# A minibinder against a DUF732 domain-containing protein

The starting design is a 78-residue minibinder that lays its second helix across a mostly helical face of its target, a DUF732 domain-containing protein. All structures and binding outcomes here are computed, and none has been tested experimentally.

Target sequence: MKPTMRAGLIVTAAIVLTTAAPAGTAAASEAGFLARLGVDYGYQLNAESIPAALEAGRILCDEMRAGTPRDKLTASVYQAIPGVTQDQAGGMVFAAHTELCPETGGFDAPV

Starting design: MLEKLVNQLKDIPANVPLPIPADVKLFRFLLLALIRVEKIKDEPSEKKKRRKEKRLEKDIRRFYKKHMPFIRKWAASQ

A model of the two together, with the target as the first chain:
């Protein structure tokens, strides 16, 4: 929609959304991360495991921002979570990249 | 040595009923420690590799000492 003179346009895009991710934006990204884990990779998430999954997502993003290779992160997730498959472990790294830190380099980035 | 300590850390059961803050802290530490293990595998300098292994061993022992009283108390209450 072109910027019509509708009253809510500028107010809705207010400065709140341009600063460090507002709580609503952060919750949407976290919800997307958890949804990928459950729907795409078969993780069984509940009230006890969701905080741990979110913490893992934050750790994985911090490591990717620091340049840690994704195969090492996948190997670490595989060892840290009993019973996960390699696909599930790689899926957690991918889900974190895609939903929590898309600014980190993609899998196809040449080195 | 380092492998043994990492295995001991992984033997703190992920499904032991810990208070959620302690369970998150355990998982956080385990994942970070395992990432450090993977990075150490690629260290080409044997001197640096050994130094990093010793520091990680120290951190794992400190983490274990810090949380062992809680784990023992919980296990005893089962």
């Amino acid at each position: 929609m072109k910027p019509t003179m509708r009253a809510g346009l500028i107010v809705t895009a207010a400065i709140v959304l341009t600063t460090a991710a507002p709580a609503g934006t952060a919750a949407a990204s976290e919800a997307g991360f958890l949804a990928r884990l459950g729907v795409d990779y078969g993780y069984q998430l509940n009230a006890e495991s969701i905080p741990a999954a979110l913490e893992a997502g934050r750790i994985l993003c911090d490591e990717m921002r620091a340049g840690t290779p994704r195969d090492k992160l996948t190997a670490s997730v595989y060892q840290a979570i009993p019973g996960v498959t390699q696909d599930q472990a790689g899926g957690m790294v991918f889900a974190a990249h895609t939903e929590l830190c898309p600014e980190t380099g993609g899998f196809d980035a040449p080195v | 040595m380092l492998e043994k300590l990492v295995n001991q850390l992984k033997d703190i059961p992920a499904n032991v009923p810990l208070p959620i803050p302690a369970d998150v802290k355990l998982f956080r530490f385990l994942l970070l420690a395992l990432i450090r293990v993977e990075k150490i595998k690629d260290e080409p300098s044997e001197k640096k590799k050994r130094r990093k292994e010793k520091r990680l061993e120290k951190d794992i022992r400190r983490f274990y000492k810090k949380h062992m009283p809680f784990i023992r108390k919980w296990a005893a209450s089962q």

At one end of that helix, binder V24 and F27 sit around target A52, and binder R28 forms a salt bridge with target E55. In the middle, binder L30, L31, L32, L34 and I35 cover a largely nonpolar patch that includes target I59, L73, V77 and A80. At the other end, binder E38, K39 and D42 meet target E63, T68 and K72.

Each step mutates the binder and is compared with the reference, the best design so far.

## The main helix and the segment before it

Problem 1. Should I35Q/E38L go into the affinity-maturation round?

Solution. No; it is predicted to undermine binding severely. Binder I35 lies against target E63 and L73, and binder E38 against target K72 and A75, but the variant has no reliable placement. Making a packed position polar and removing an acid beside a lysine could both be costly.

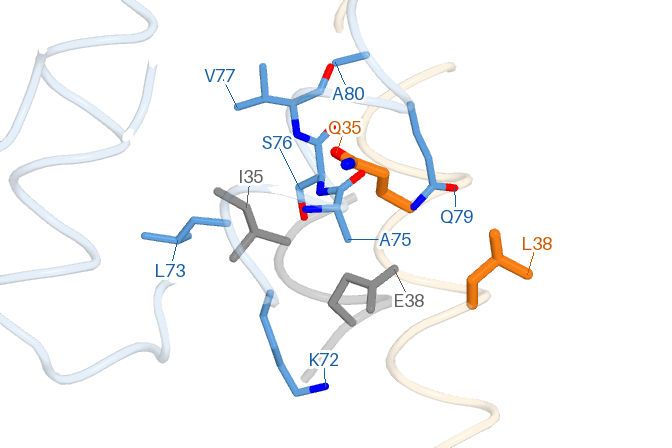
I35Q/E38L overlaid on the reference pose near target K72, L73 and S76, with old side chains gray, new ones orange and target residues blue. Throughout, dashed lines are the polar contacts of just the one model drawn; the text goes by what most predictions agree on, which may be fewer bonds.

Problem 2. Does P13G do anything to binding at all?

Solution. Not really; it is modeled as neutral and is not kept. Neither residue holds a contact with the target. Elsewhere, binder K10 and I20 reach target Q79 and S49, respectively, while binder L30 leaves target A80.

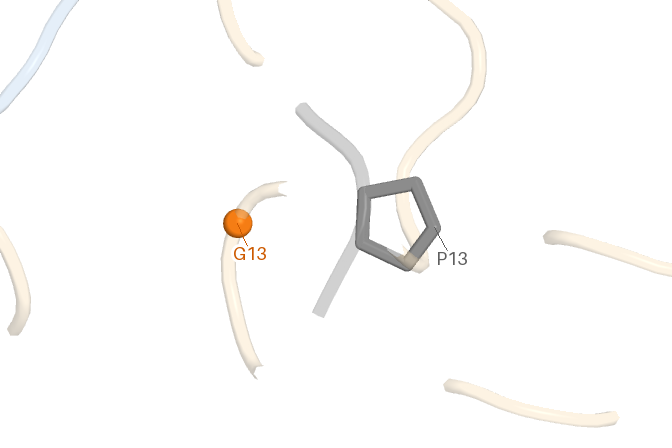
P13G, with no target residue near enough to draw.

Problem 3. Does the A14V/P17D variant gain or lose affinity?

Solution. It gains predicted affinity and becomes the reference. Binder A14 only grazes target P82, whereas the larger valine rests against it. Binder position 17 stays off the target, and binder E38 loses its backbone hydrogen bond to target K72. The added packing may help, but neither mutation is tested alone.

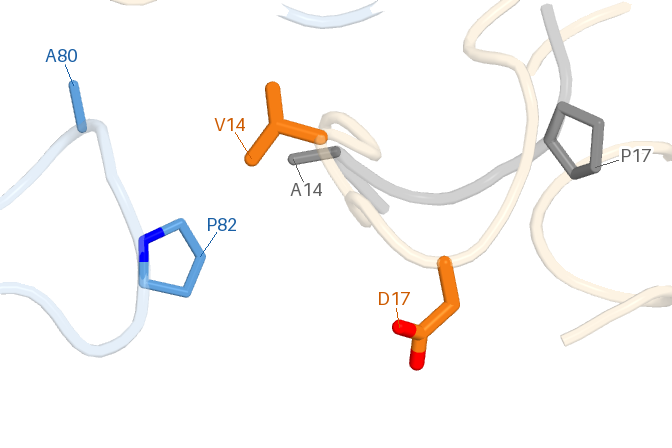
A14V/P17D with target A80 and P82.

Problem 4. Is L18G/R28F deleterious to binding?

Solution. Yes, it is predicted to be strongly deleterious, leaving no dependable binding mode. Binder L18 only brushes target E48, but binder R28 lies along target I59 and pairs with target E55. Phenylalanine cannot supply that salt bridge, and glycine may also loosen the binder's loop.

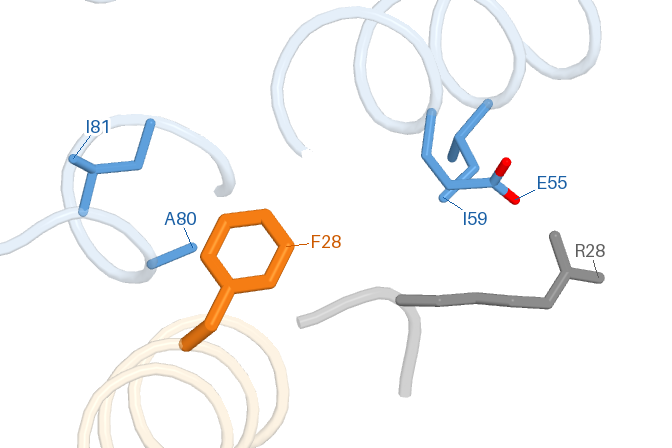
R28F superimposed on the reference pose, with target E55, I59, A80 and I81.

Problem 5. Should L18F/I35L be carried into affinity maturation?

Solution. No; modeled binding falls sharply, and the binder's position becomes uncertain. Leucine is as nonpolar as binder I35 but branches differently, so it may fit poorly against target E63 and L73. The new ring in the loop could also be responsible.

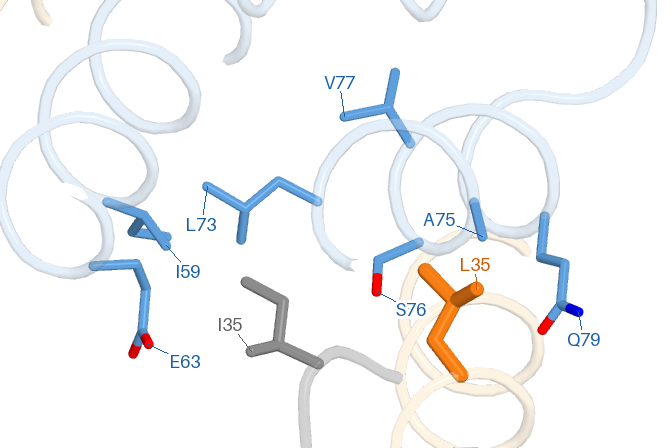
I35L placed on the reference pose, near target I59, E63, L73 and S76.

Problem 6. Does L18E/P19D affect binding at all?

Solution. Yes, it is expected to weaken it greatly, and no convincing complex emerges. Binder L18 and P19 only skim target E48, so lost packing explains little. Two new acids may repel that glutamate or, following binder D17, distort the loop.

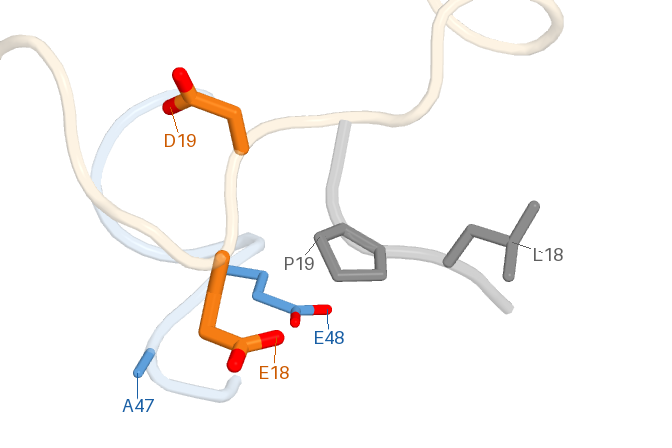
L18E/P19D overlaid on the reference pose beside target A47 and E48.

## The central patch and its surroundings

Problem 7. Does L30F/E38F raise or lower affinity?

Solution. It lowers predicted affinity steeply, with no trustworthy placement. In the reference, binder L30 touches target A80, and binder E38 forms a salt bridge with target K72. Two bulky rings may crowd this surface, and the charge pair is no longer possible.

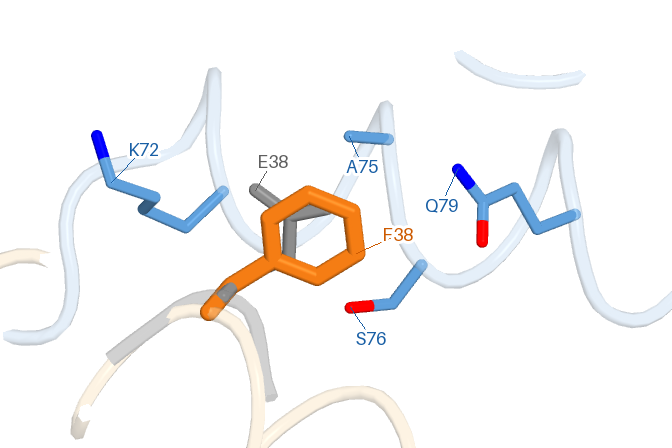
E38F with target K72, A75, S76 and Q79.

Problem 8. Is A75Q harmful to binding?

Solution. No, it is computed to be neutral, and the reference stays. Binder position 75 lies in the third helix, where neither alanine nor glutamine makes lasting contact with the target.

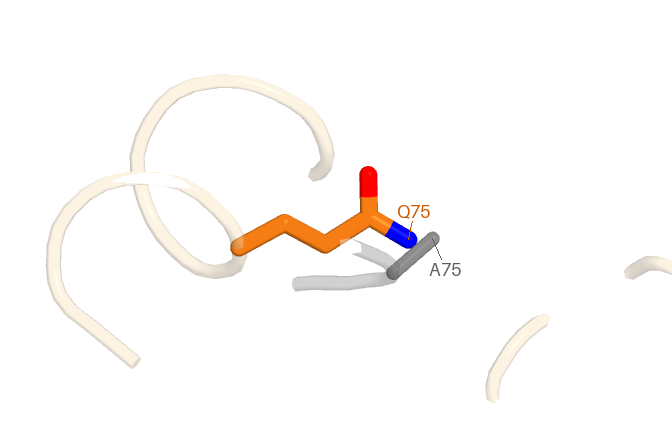
A75Q, with the earlier binder laid onto the new pose and no target residue in drawing range.

Problem 9. Does L31V belong in the affinity-maturation round?

Solution. No; it is predicted to damage binding badly. Binder L31 sits at the center of the interface among target A56, I59, S76 and V77, and with valine the binder finds no clear seat. Valine is shorter and less suited to a helix, so it probably leaves this site underfilled. Here a single mutation accounts for the loss.

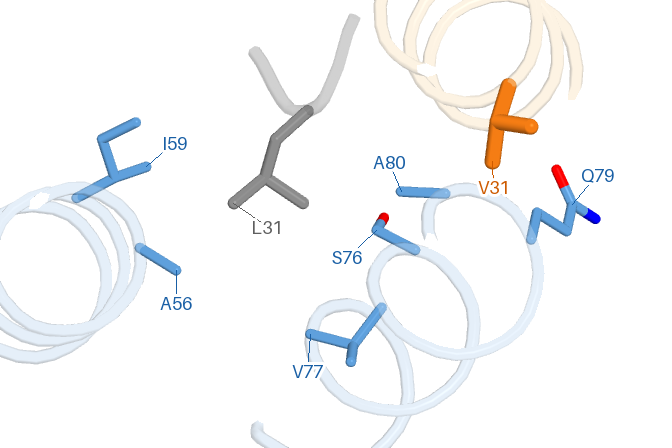
L31V superimposed on the reference pose among target A56, I59, S76 and V77.

Problem 10. Does L18K/L34F make any difference to binding?

Solution. Yes, it greatly weakens modeled binding and leaves the pose in doubt. Binder L34 fits against target S76, Q79 and A80, with a backbone hydrogen bond to the serine. A ring may be too large there, though the lysine in the loop may share the blame.

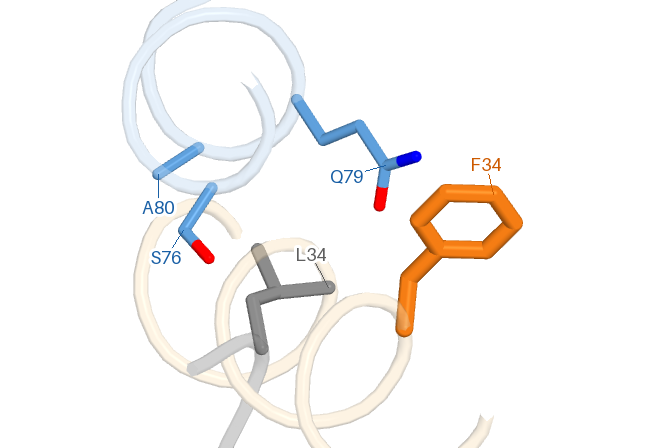
L34F placed on the reference pose against target S76, Q79 and A80.

Problem 11. Does the V14L/I35N variant gain or lose affinity?

Solution. It is expected to lose a great deal, and it has no well-defined pose. Binder V14 meets target P82 at the edge, while binder I35 covers target L73. Short, polar asparagine is plausibly a poor substitute there, although its effect cannot be separated from that of V14L.

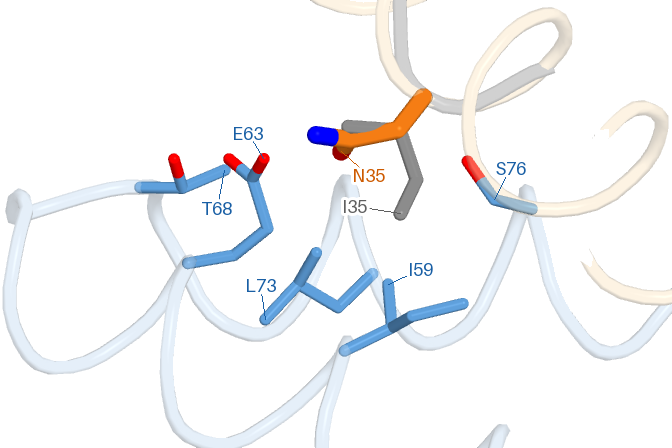
I35N overlaid on the reference pose, near target E63, L73 and S76.

Problem 12. Is R28K deleterious to binding?

Solution. Yes, predicted binding is weaker. Lysine still lies along target E55 and I59, but the salt bridge to E55 disappears and the positive charge sits near target R58. Arginine's longer reach and broader charged group seem to matter, since keeping the charge is not enough.

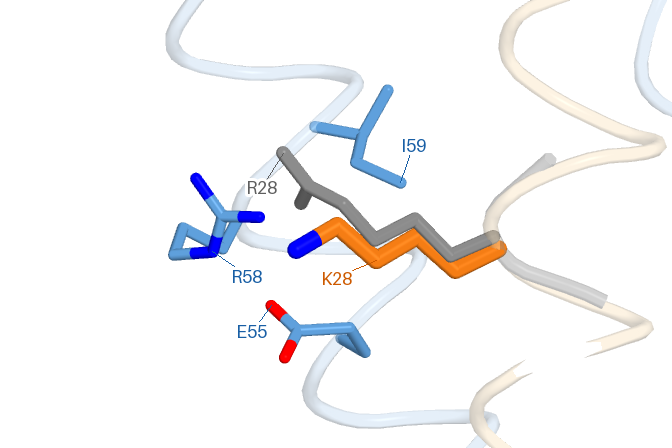
R28K with target E55, R58 and I59.

## The ends of the main helix and the flanking helices

Problem 13. Should P13G/D23F go into the affinity-maturation round?

Solution. Yes; it is predicted to boost binding greatly and becomes the reference. Binder D23 has no stable contact, whereas F23 settles on target A52, plausibly extending the nonpolar interface. Binder position 13 remains off the target.

The pose also shifts. Binder K10 lies against target Q79 and hydrogen-bonds to its backbone, binder I20 meets target E48, and binder F27 leaves target A80. The neutral result for P13G in step 2 points toward D23F, but that step used an earlier reference, and the mutations may cooperate.

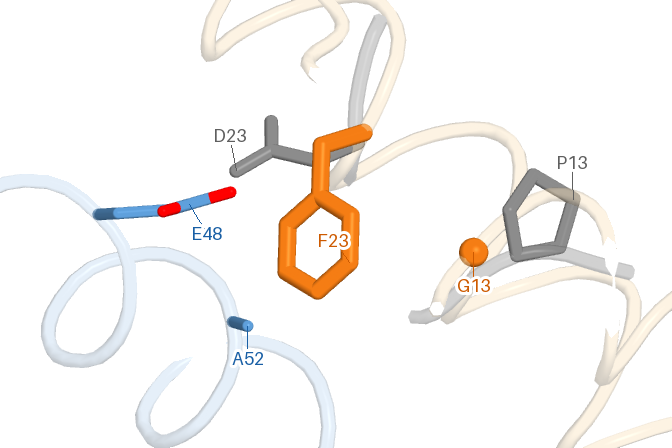
P13G/D23F with target E48 and A52.

Problem 14. Does Y64L do anything to binding?

Solution. Yes, it strengthens computed binding and is carried into the new reference. Neither side chain at this third-helix position keeps a target contact, so the contacts do not explain the gain. A change in the binder's internal packing is one possibility.

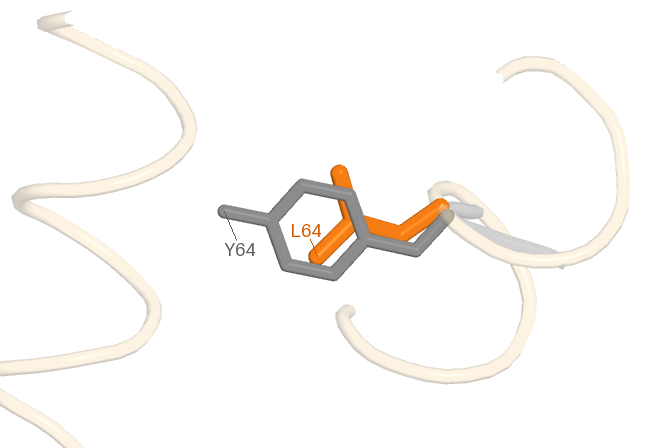
Y64L, with the earlier binder superimposed on the new pose and no target residue close enough to show.

Problem 15. Does affinity rise or fall with D17W/K39N?

Solution. Predicted affinity falls sharply. Binder K39 forms a salt bridge with target E63 and both touches and hydrogen-bonds to target T68. The shorter, uncharged asparagine offers only a hydrogen bond to target K72. Hydrogen bonds from binder K10 to target Q79 and from binder E38 to target K72 also disappear. Binder position 17 stays off the target, so K39N is the likelier cause, though it is not isolated.

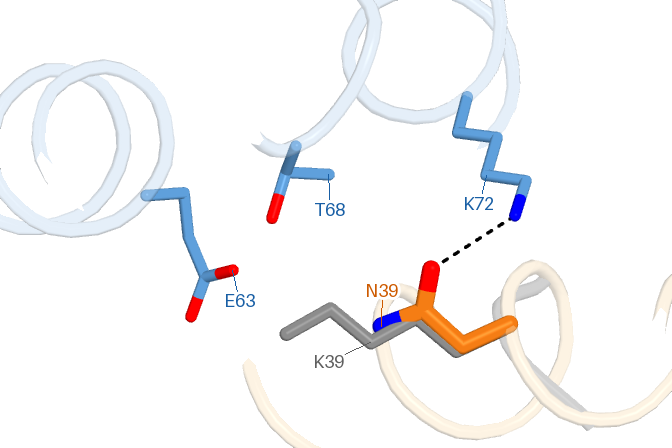
K39N with target E63, T68 and K72.

Problem 16. Is R28A/I35V detrimental to binding?

Solution. Yes, it is modeled as severely detrimental, with no credible bound arrangement. Alanine cannot pair with target E55, and valine offers less surface to target E63 and L73. Either shortening, or both, could explain the loss.

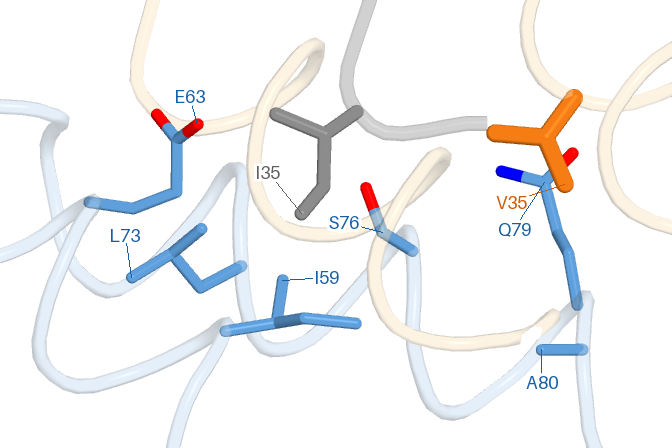
I35V placed on the reference pose, near target I59, E63, L73 and S76.

Problem 17. Should V14E be included in affinity maturation?

Solution. It is optional; predicted binding is about the same, and the reference keeps valine. Glutamate still rests on target P82, although binder K10 loses its hydrogen bond to the backbone of target Q79. This edge contact apparently does not require a nonpolar residue.

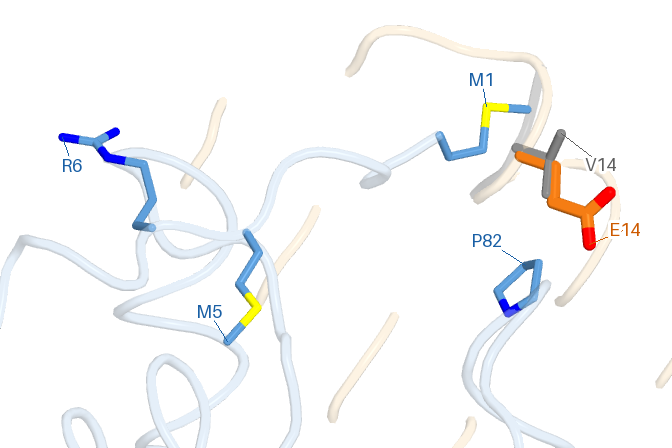
V14E with target M1, M5, R6 and P82.

Problem 18. Does F27L/Q78W change binding at all?

Solution. Yes, it is expected to weaken it greatly. Binder F27 spans target A52, A56 and I81, while leucine reaches only A52. Binder position 78 makes no lasting contact before or after. Losing the broad ring is the more plausible cause, though the two mutations are only tested together.

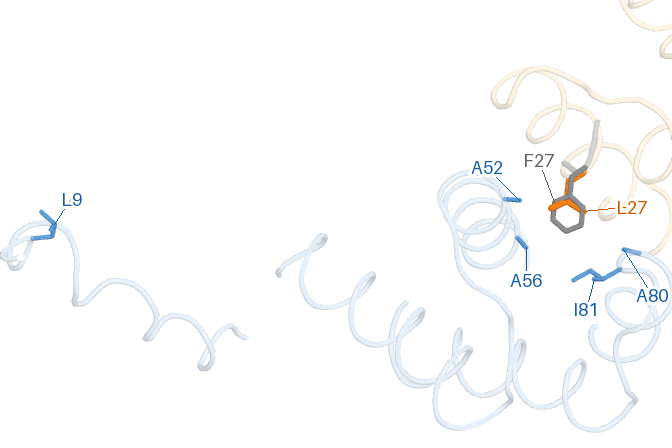
F27L with target L9, A52, A56, A80 and I81.

## The whole interface

The best design overall is the reference from step 14. It carries P13G/A14V/P17D/D23F/Y64L and is predicted to bind far better than the start, with a confidently modeled interface.

Final design: MLEKLVNQLKDIGVNVDLPIPAFVKLFRFLLLALIRVEKIKDEPSEKKKRRKEKRLEKDIRRFLKKHMPFIRKWAASQ

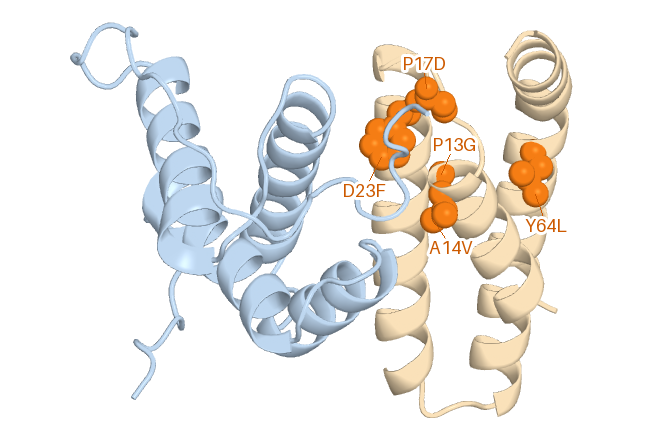
The final complex, with the target pale blue, the binder pale orange and side chains that differ from the start as orange spheres.

The predictions favor a helix with a closely fitted nonpolar center and complementary charges on either side. The clearest evidence supports leucine at binder position 31, among target A56, I59 and V77, and arginine at binder position 28, paired with target E55. Paired mutations suggest, less firmly, keeping the binder's aromatic F27, its aliphatic L30, L34 and I35, its acidic E38 near target K72, and its basic K39 near target E63.

The modeled gains come from outside that center. They accompany a ring at binder position 23 over target A52, a side chain at binder position 14 that reaches target P82, and leucine at binder position 64, away from the interface.

The predictions disfavor shortening the central side chains, making them polar, replacing the central leucines with rings, or breaking the salt bridges. They also argue for caution with the binder's loop near target E48, since every variant that replaces binder L18 fares far worse, although each carries a second mutation.